The target was a putative PUA RNA-binding domain-containing protein from saccharomyceta, or possibly a single domain of it.

Target sequence: MPLNFLGTSSNSGDPTQDWTNKLVGKTVSDSSHSETNFCKKDLPQQCRVIHPGMLVTKDFRPERLNVHVREDGIVSHVQHG

The site centred on a loop in which hydrophobic residues gave way to charged ones, with the target's N-terminal segment nearby. The binder was an antibody Fv.

Starting sequences: VH: QVQLVQSGAEVKKPGSSVKVSCKASGGSINNFAISWVRQAPGQGLEWMGWIVTNDGETNYAQKFQGRVIITADESSNTAYMELNSLKSEDTAVYYCAKGHPEFYEEYNLYYAVGLDIWGQGTMVTVSS VL: DIVLTQTPLSLPVSLGDQASISCRSSQSLLDSDGDTDLHWYLQKPGQSPKLLIYKVSNRASGVPDRFSGSGSGTDFTLKISRVEAEDLGVYFCSQEDETARITFGAGTKLELK

The two are predicted to dock like this:
Amino acid sequence: MPLNFLGTSSNSGDPTQDWTNKLVGKTVSDSSHSETNFCKKDLPQQCRVIHPGMLVTKDFRPERLNVHVREDGIVSHVQHG
Amino acid sequence: QVQLVQSGAEVKKPGSSVKVSCKASGGSINNFAISWVRQAPGQGLEWMGWIVTNDGETNYAQKFQGRVIITADESSNTAYMELNSLKSEDTAVYYCAKGHPEFYEEYNLYYAVGLDIWGQGTMVTVSS
Amino acid sequence: DIVLTQTPLSLPVSLGDQASISCRSSQSLLDSDGDTDLHWYLQKPGQSPKLLIYKVSNRASGVPDRFSGSGSGTDFTLKISRVEAEDLGVYFCSQEDETARITFGAGTKLELK
């Protein structure tokens, strides 16, 4: 149990890393949260889930979370844009 | 090869709305970027917005923000453009057009580059 | 929005002539990936536009090699080496910027003298 609050969040201020910690290694579906699944209803409002072979836009939206999944449906990485 | 077939011509009164359909034939609408582009009589081309059919994400030209709604229905293989609060200046031919997919092997995904297949156009006339 | 300025607005030619159409953008079209999403379309009378050239210089499927595109930054050119009757109509350039917004030039009408 951490005893030192640091006065600041240890990894806050980087929303991409926060979402990486929540999503990478999990599936995204309508199912409830678990060690292996993230419930898609809790994704941010500006979000797209990107599958292999998907057509996407080149536009940059700094608030939009891009959730990249592998062919097996497991999130490999995320990025904002 | 995919073709885009649009609904027929419409005559509308100012203040009303129009909903133009764009049906894909010879293939699925799935995994498309569909743009709507209009052309007033004797004028050039004006982009209104687009939708990515995978997730329904849209982008609208600022001029039409708040008046245009672009949707897609995979079950009917059809995209739609609805324009509200019509004015006489909205008299135009309305086109749907599909993005040309360019594959990026490194990321195993496509980007849309240009508009390679166009519907035949739908004339919408707004007159009092 | 990015403004595309086409010159000339009307280009009278004889069949067999070389034709050259200019498209100038209000700001550089070179994106952060090193791509340039500048495209050319032909609209024949009573028809929908047809894609001719995408990303400056790539001919779309079925487009004859007498059509070529070139340019960079803000200045772009479409050339037709030998104009044929089927080439007559209005040529539009277009661009898509990094906000995914598309704009078109006003068009250049290629017509017989």

Binder residues carry the prefix H: (heavy) or L: (light), and target residues have none. Numbering is sequential along each chain and follows no antibody scheme. Every complex was a prediction, and effects on binding were computed from its interface, not measured.

## Candidate 1

H:p.Asn59Ser was predicted to be tolerated, with no real gain, so the parent sequence stayed. In CDR-H2, H:Asn59 had only grazed Arg61, and serine found no steady contact. A like-charge approach between H:Glu57 and Asp59 disappeared without evident benefit.

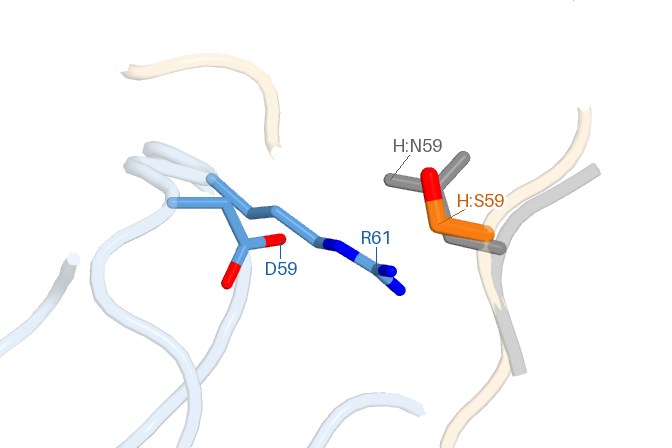
H:p.Asn59Ser near Asp59 and Arg61, with the old side chain gray, the new one orange and target residues blue. Dashes in these pictures mark polar contacts in a single prediction; the text goes by what most predictions agree on, which may be fewer bonds.

## Candidate 2

With H:p.Asn31Leu and H:p.Tyr111Met, the Fv was less likely to bind, by the model, and both were dropped. H:Asn31 in CDR-H1 had hydrogen-bonded to the backbone of Gly53 and Leu55, while H:Tyr111 in CDR-H3 had rested against Val56, Thr57 and Lys58. A leucine side chain cannot make those hydrogen bonds, but the new complex was too uncertain to interpret.

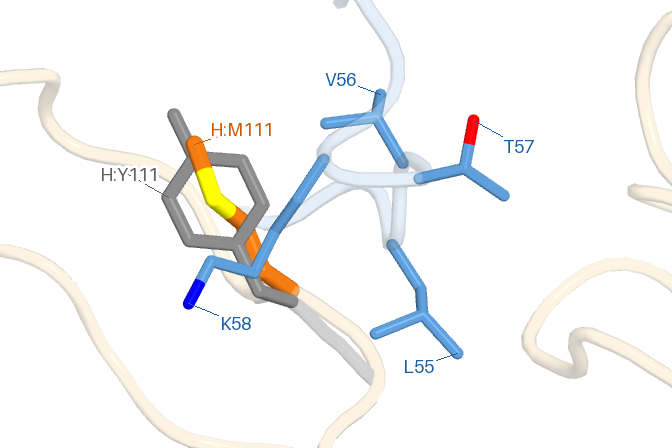
H:p.Tyr111Met beside Leu55, Val56, Thr57 and Lys58.

## Candidate 3

H:p.Trp50Tyr with H:p.Tyr111Leu raised predicted affinity, and both entered the parent sequence. H:Trp50 in CDR-H2 had simply packed against Thr57. Tyrosine kept that contact and hydrogen-bonded to Thr57 and Asp59, suitable partners for a hydroxyl. The smaller H:Leu111 retained Val56 and Lys58 but left Thr57. Elsewhere, H:Leu109 reached Ile50 and Met54, and H:Tyr104 lost its hydrogen bond to Lys58. The new polar bonds plausibly helped, though this pair could not apportion the credit.

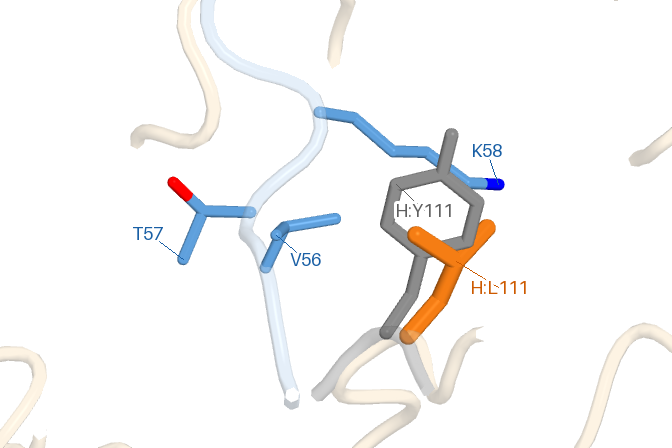
H:p.Tyr111Leu with Val56, Thr57 and Lys58.

## Candidate 4

H:p.Tyr110Phe left predicted binding about the same and was not adopted. Both CDR-H3 rings lay against Gly53 and Leu55, and the main-chain hydrogen bonds with Met54 and Val56 persisted. The hydroxyl appeared dispensable here.

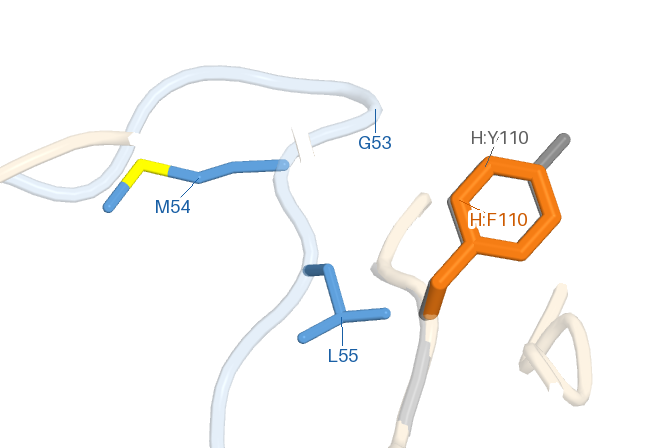
H:p.Tyr110Phe alongside Gly53, Met54 and Leu55.

## Candidate 5

Together, H:p.Leu111Phe and H:p.Ala112Trp were expected to hurt, and neither was kept. Each larger CDR-H3 residue preserved its predecessor's contacts and also reached Thr57, while H:Tyr50 lost its hydrogen bond to that threonine. The added bulk may have crowded out a useful polar contact.

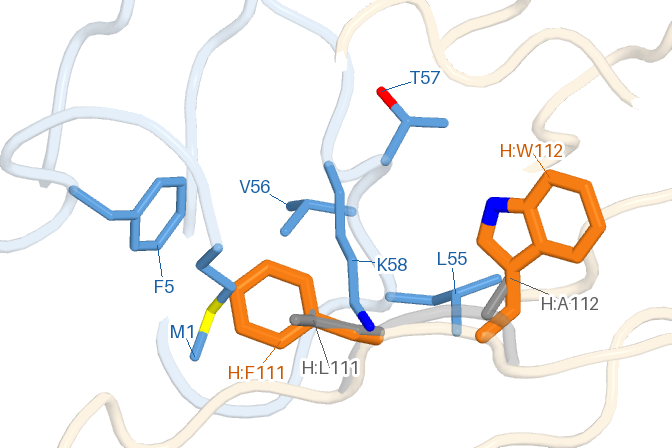
H:p.Leu111Phe and H:p.Ala112Trp near Phe5 and Leu55 through Lys58, with the old binder laid onto the new pose.

## Candidate 6

After H:p.Pro101Glu and L:p.Asp37Tyr, predicted binding was stronger, and the pair was carried forward. H:Glu101 in CDR-H3 packed against Leu55, which proline had only brushed. In CDR-L1, L:Tyr37 replaced a salt bridge to Lys58 with packing, a role that suits a ring beside lysine's long aliphatic stem.

L:Asp35 also lost its salt bridge to Lys58. However, H:Ala112 gained a main-chain hydrogen bond with Val56, H:Leu111 met Thr57, and H:Glu57 packed against Arg61. A closer overall fit may have outweighed the lost charge pairs, but neither substitution was tested alone.

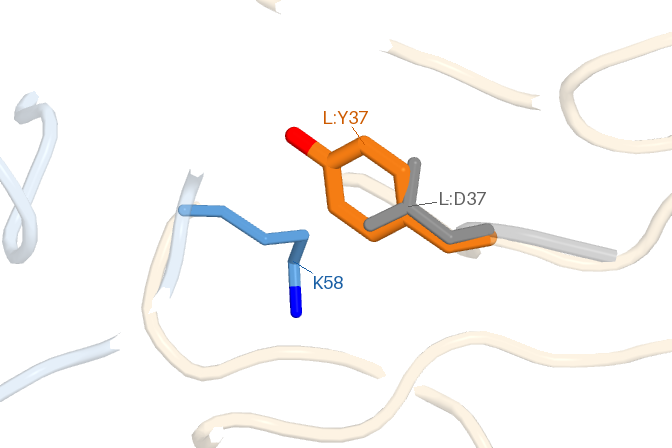
L:p.Asp37Tyr beside Lys58, with the old binder superimposed on the new pose.

## Candidate 7

H:p.Asp55Asn was predicted to be advantageous and joined the parent sequence. This CDR-H2 aspartate had made glancing contact with Arg48 and Met54, and its neutral replacement only skimmed Arg48. The contacts did not explain the gain.

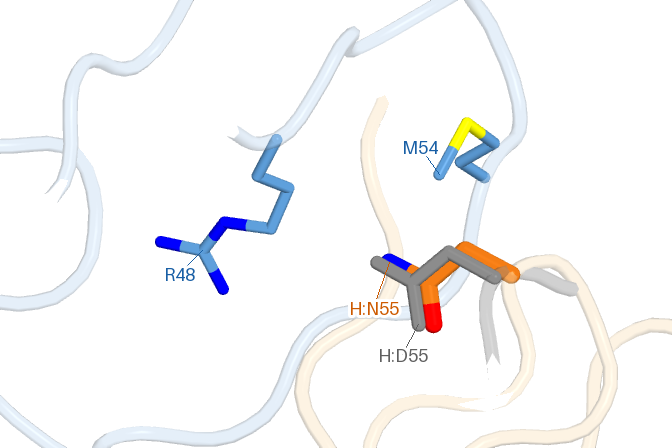
H:p.Asp55Asn near Arg48 and Met54.

## Candidate 8

With H:p.Tyr50Trp and H:p.Tyr104Asp, predicted affinity fell, so the parent sequence stood. Tryptophan touched Thr57 and Asp59 without hydrogen-bonding to either. In CDR-H3, H:Tyr104 had rested on Leu3, whereas the short, charged aspartate had no stable partner. H:Leu111 also lost Val56. Both the polar and the hydrophobic losses could have contributed.

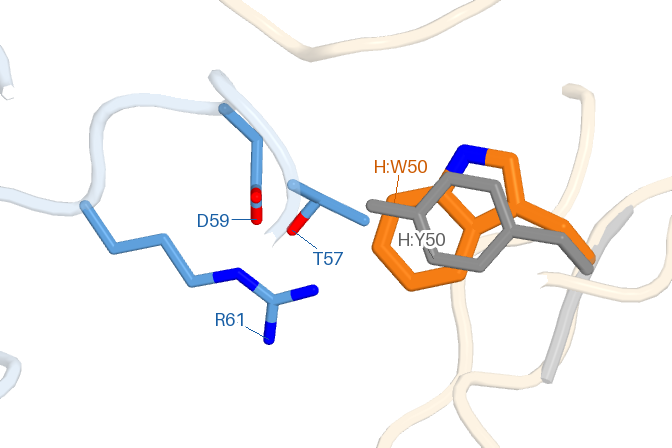
H:p.Tyr50Trp with Thr57, Asp59 and Arg61.

## Candidate 9

H:p.Asn59Asp plus H:p.Ala112Leu made predicted binding far weaker, and the pair was discarded. H:Asp59 stayed peripheral, grazing Arg61, but placed a negative charge where asparagine had brushed the target's own Asp59. H:Leu112 kept the backbone bond with Val56 yet lost alanine's packing against Leu55.

H:Tyr50 no longer hydrogen-bonded to Thr57 or Asp59, and H:Leu111 left Thr57, although L:Asp33 gained contact with Leu3. Crowding, charge repulsion or both may have been responsible.

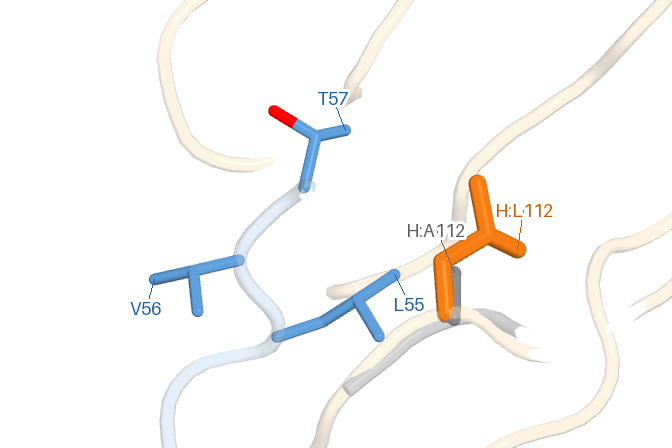
H:p.Ala112Leu next to Leu55, Val56 and Thr57.

## Candidate 10

The combination of H:p.Tyr107Phe and H:p.Ala112Trp was predicted to be damaging and was set aside. H:Phe107 in CDR-H3 covered Leu3 and Leu6 as tyrosine had. H:Trp112 still touched Leu55 but lost the backbone bond with Val56. The H:Tyr50 hydrogen bonds and the contact between H:Tyr104 and Leu3 also went, while H:Leu109 picked up Val56.

Every enlargement of H:Ala112 had coincided with lost hydrogen bonding at H:Tyr50. That suggested limited room, although each had come with another substitution.

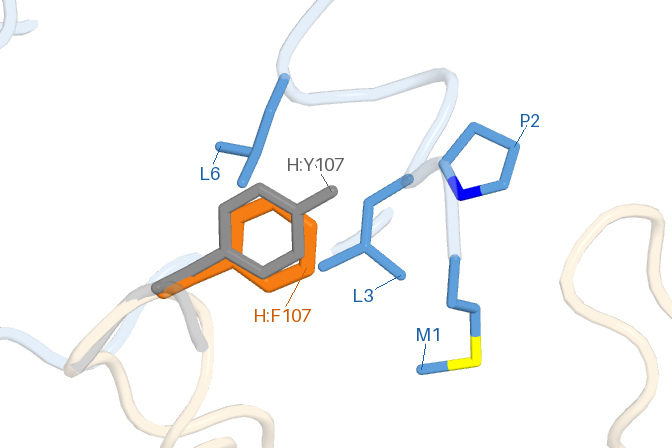
H:p.Tyr107Phe near Met1, Pro2, Leu3 and Leu6.

## Candidate 11

H:p.Leu111Ala lowered predicted affinity, and leucine was retained. It had spanned Phe5, Val56, Thr57 and Lys58, whereas alanine reached only Lys58. That lysine changed partners, gaining H:Tyr104 and L:Asp33 while losing L:Asp31, L:Asp97 and L:Ala100. A methyl group was probably too small to fill the space between the target's loop and its N-terminal helix.

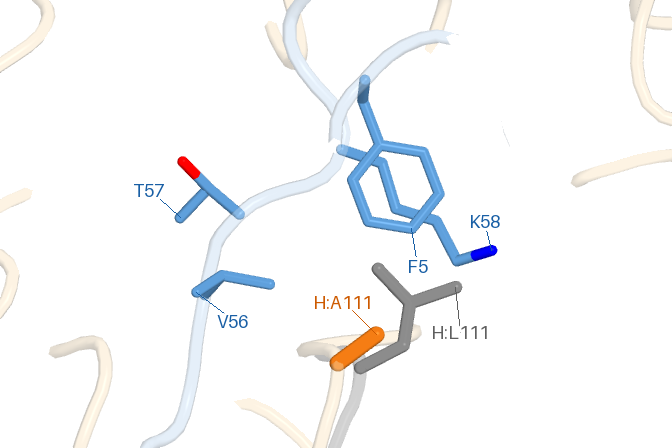
H:p.Leu111Ala among Phe5, Val56, Thr57 and Lys58.

## Candidate 12

On its own, H:p.Tyr50Trp made the Fv less likely to bind, by the model, so tyrosine stayed. The indole packed against Thr57 and Asp59, but the hydrogen bonds to both were gone. This isolated comparison supported the inference that a well-placed hydroxyl mattered more here than a larger ring.

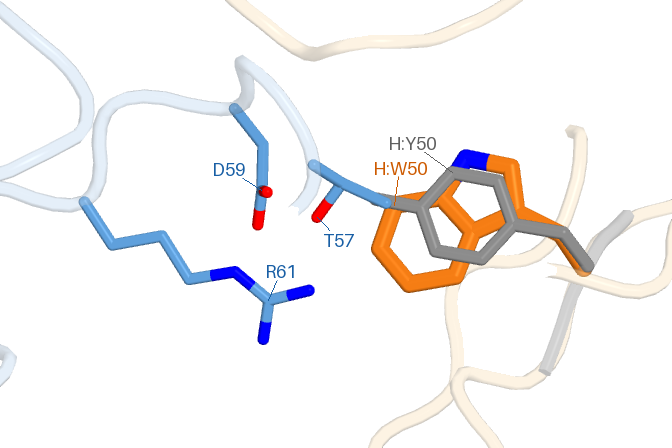
H:p.Tyr50Trp beside Thr57, Asp59 and Arg61.

## Candidate 13

When H:p.Val52Ile was paired with H:p.Leu109Ile, predicted affinity fell sharply, and neither was carried forward. H:Ile52 in CDR-H2 pressed against Leu55 and Thr57, which valine had scarcely reached, while H:Tyr50 lost its bond to Asp59. In CDR-H3, H:Leu109 had contacted Leu6, Ile50 and Met54, but isoleucine held only Leu6. Branching closer to the backbone may have fitted this hydrophobic patch poorly, though crowding by H:Ile52 was also possible.

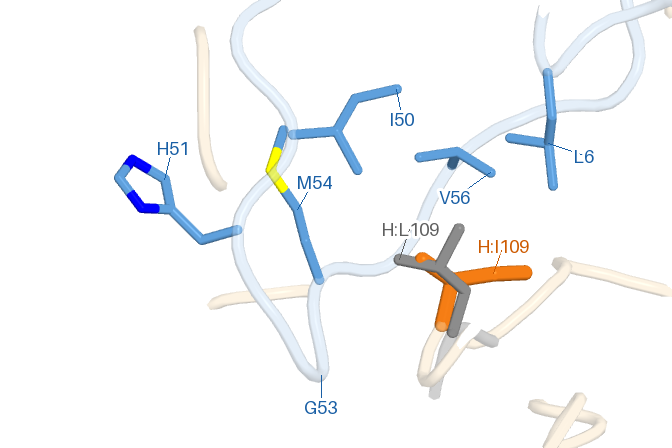
H:p.Leu109Ile with Leu6, Ile50, His51, Gly53, Met54 and Val56.

## Candidate 14

H:p.Asn55Lys with H:p.Leu109Ile was expected to hurt severely, leaving the parent sequence unchanged. Lysine lost asparagine's faint contact with Arg48, a residue whose charge could repel it. H:Ile109 lost Leu6 and merely skirted Ile50, His51, Gly53, Met54 and Val56. The shared substitution in this candidate and the previous one pointed to leucine's shape as important, without isolating it.

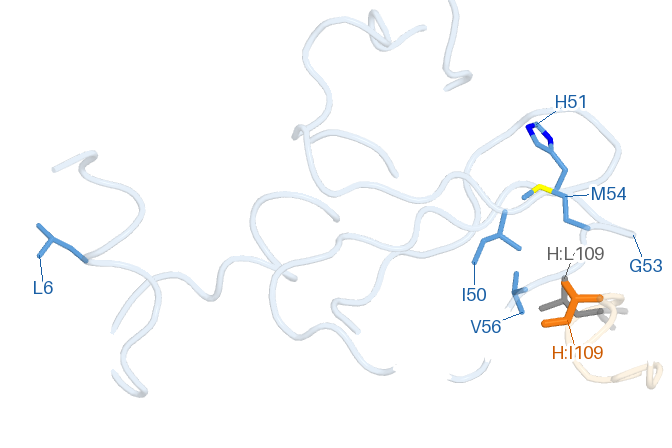
H:p.Leu109Ile near Leu6, Ile50, Met54 and neighbouring loop residues.

## Candidate 15

With H:p.Tyr110Glu, predicted binding was weaker, and the substitution was rejected. Glutamate preserved the main-chain bonds with Met54 and Val56 and the contact with Leu55, but no longer covered Gly53. Since phenylalanine had been tolerated, a flat, uncharged ring over this glycine seemed to be the useful feature.

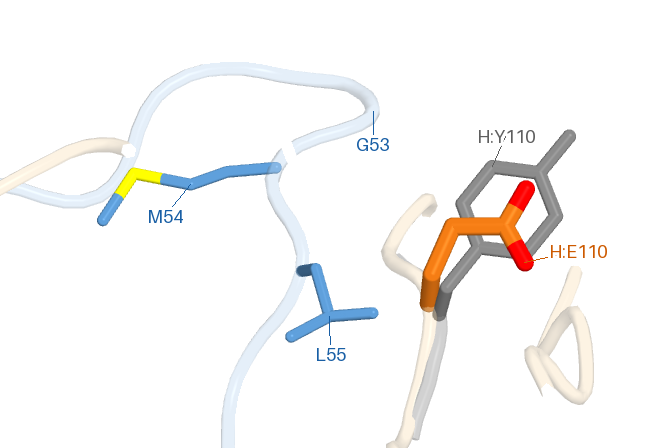
H:p.Tyr110Glu beside Gly53, Met54 and Leu55.

## The resulting design

Candidate 7 was the best overall, carrying H:p.Trp50Tyr, H:p.Asp55Asn, H:p.Pro101Glu, H:p.Tyr111Leu and L:p.Asp37Tyr. Its predicted binding was far stronger than that of the starting Fv, and its interface was modelled with moderate confidence.

Final sequences: VH: QVQLVQSGAEVKKPGSSVKVSCKASGGSINNFAISWVRQAPGQGLEWMGYIVTNNGETNYAQKFQGRVIITADESSNTAYMELNSLKSEDTAVYYCAKGHEEFYEEYNLYLAVGLDIWGQGTMVTVSS VL: DIVLTQTPLSLPVSLGDQASISCRSSQSLLDSDGDTYLHWYLQKPGQSPKLLIYKVSNRASGVPDRFSGSGSGTDFTLKISRVEAEDLGVYFCSQEDETARITFGAGTKLELK

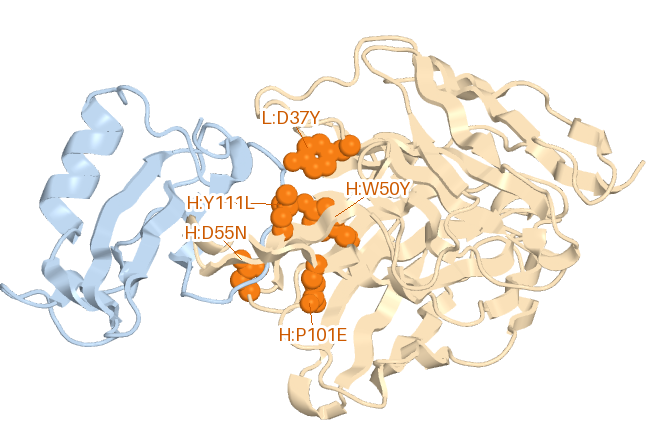
The whole final complex, with the target pale blue, the binder pale orange and side chains that differ from the start as orange spheres.

## What the predictions favoured

The predictions favoured a CDR-H3 that ran along the target loop, with H:Asn108, H:Tyr110 and H:Ala112 bonding backbone to backbone with Gly53, Met54 and Val56. The preferred side chains were leucine at H:109 for the Leu6, Ile50 and Met54 patch, an aromatic ring at H:110, leucine at H:111 and, apparently, a small residue at H:112. H:Tyr104 and H:Tyr107 covered the N-terminal leucines, and H:Glu101 rested on Leu55.

Polar contacts surrounded this core. The best supported were the hydrogen bonds from H:Tyr50 to Thr57 and Asp59. H:Asn31 and H:Asn54 bonded to the loop's backbone, H:Glu57 paired with Arg61 and Arg64, and asparagine was preferred to aspartate at H:55. The light chain held Lys58 through the charge of L:Asp31, the ring of L:Tyr37 and the backbone of L:Asp97.

Single substitutions argued against tryptophan at H:50, glutamate at H:110 and alanine at H:111. Paired ones cautioned, less directly, against isoleucine at H:109 and bulk at H:112. Extra packing was not favoured in any candidate where it came with the loss of hydrogen bonds from H:Tyr50.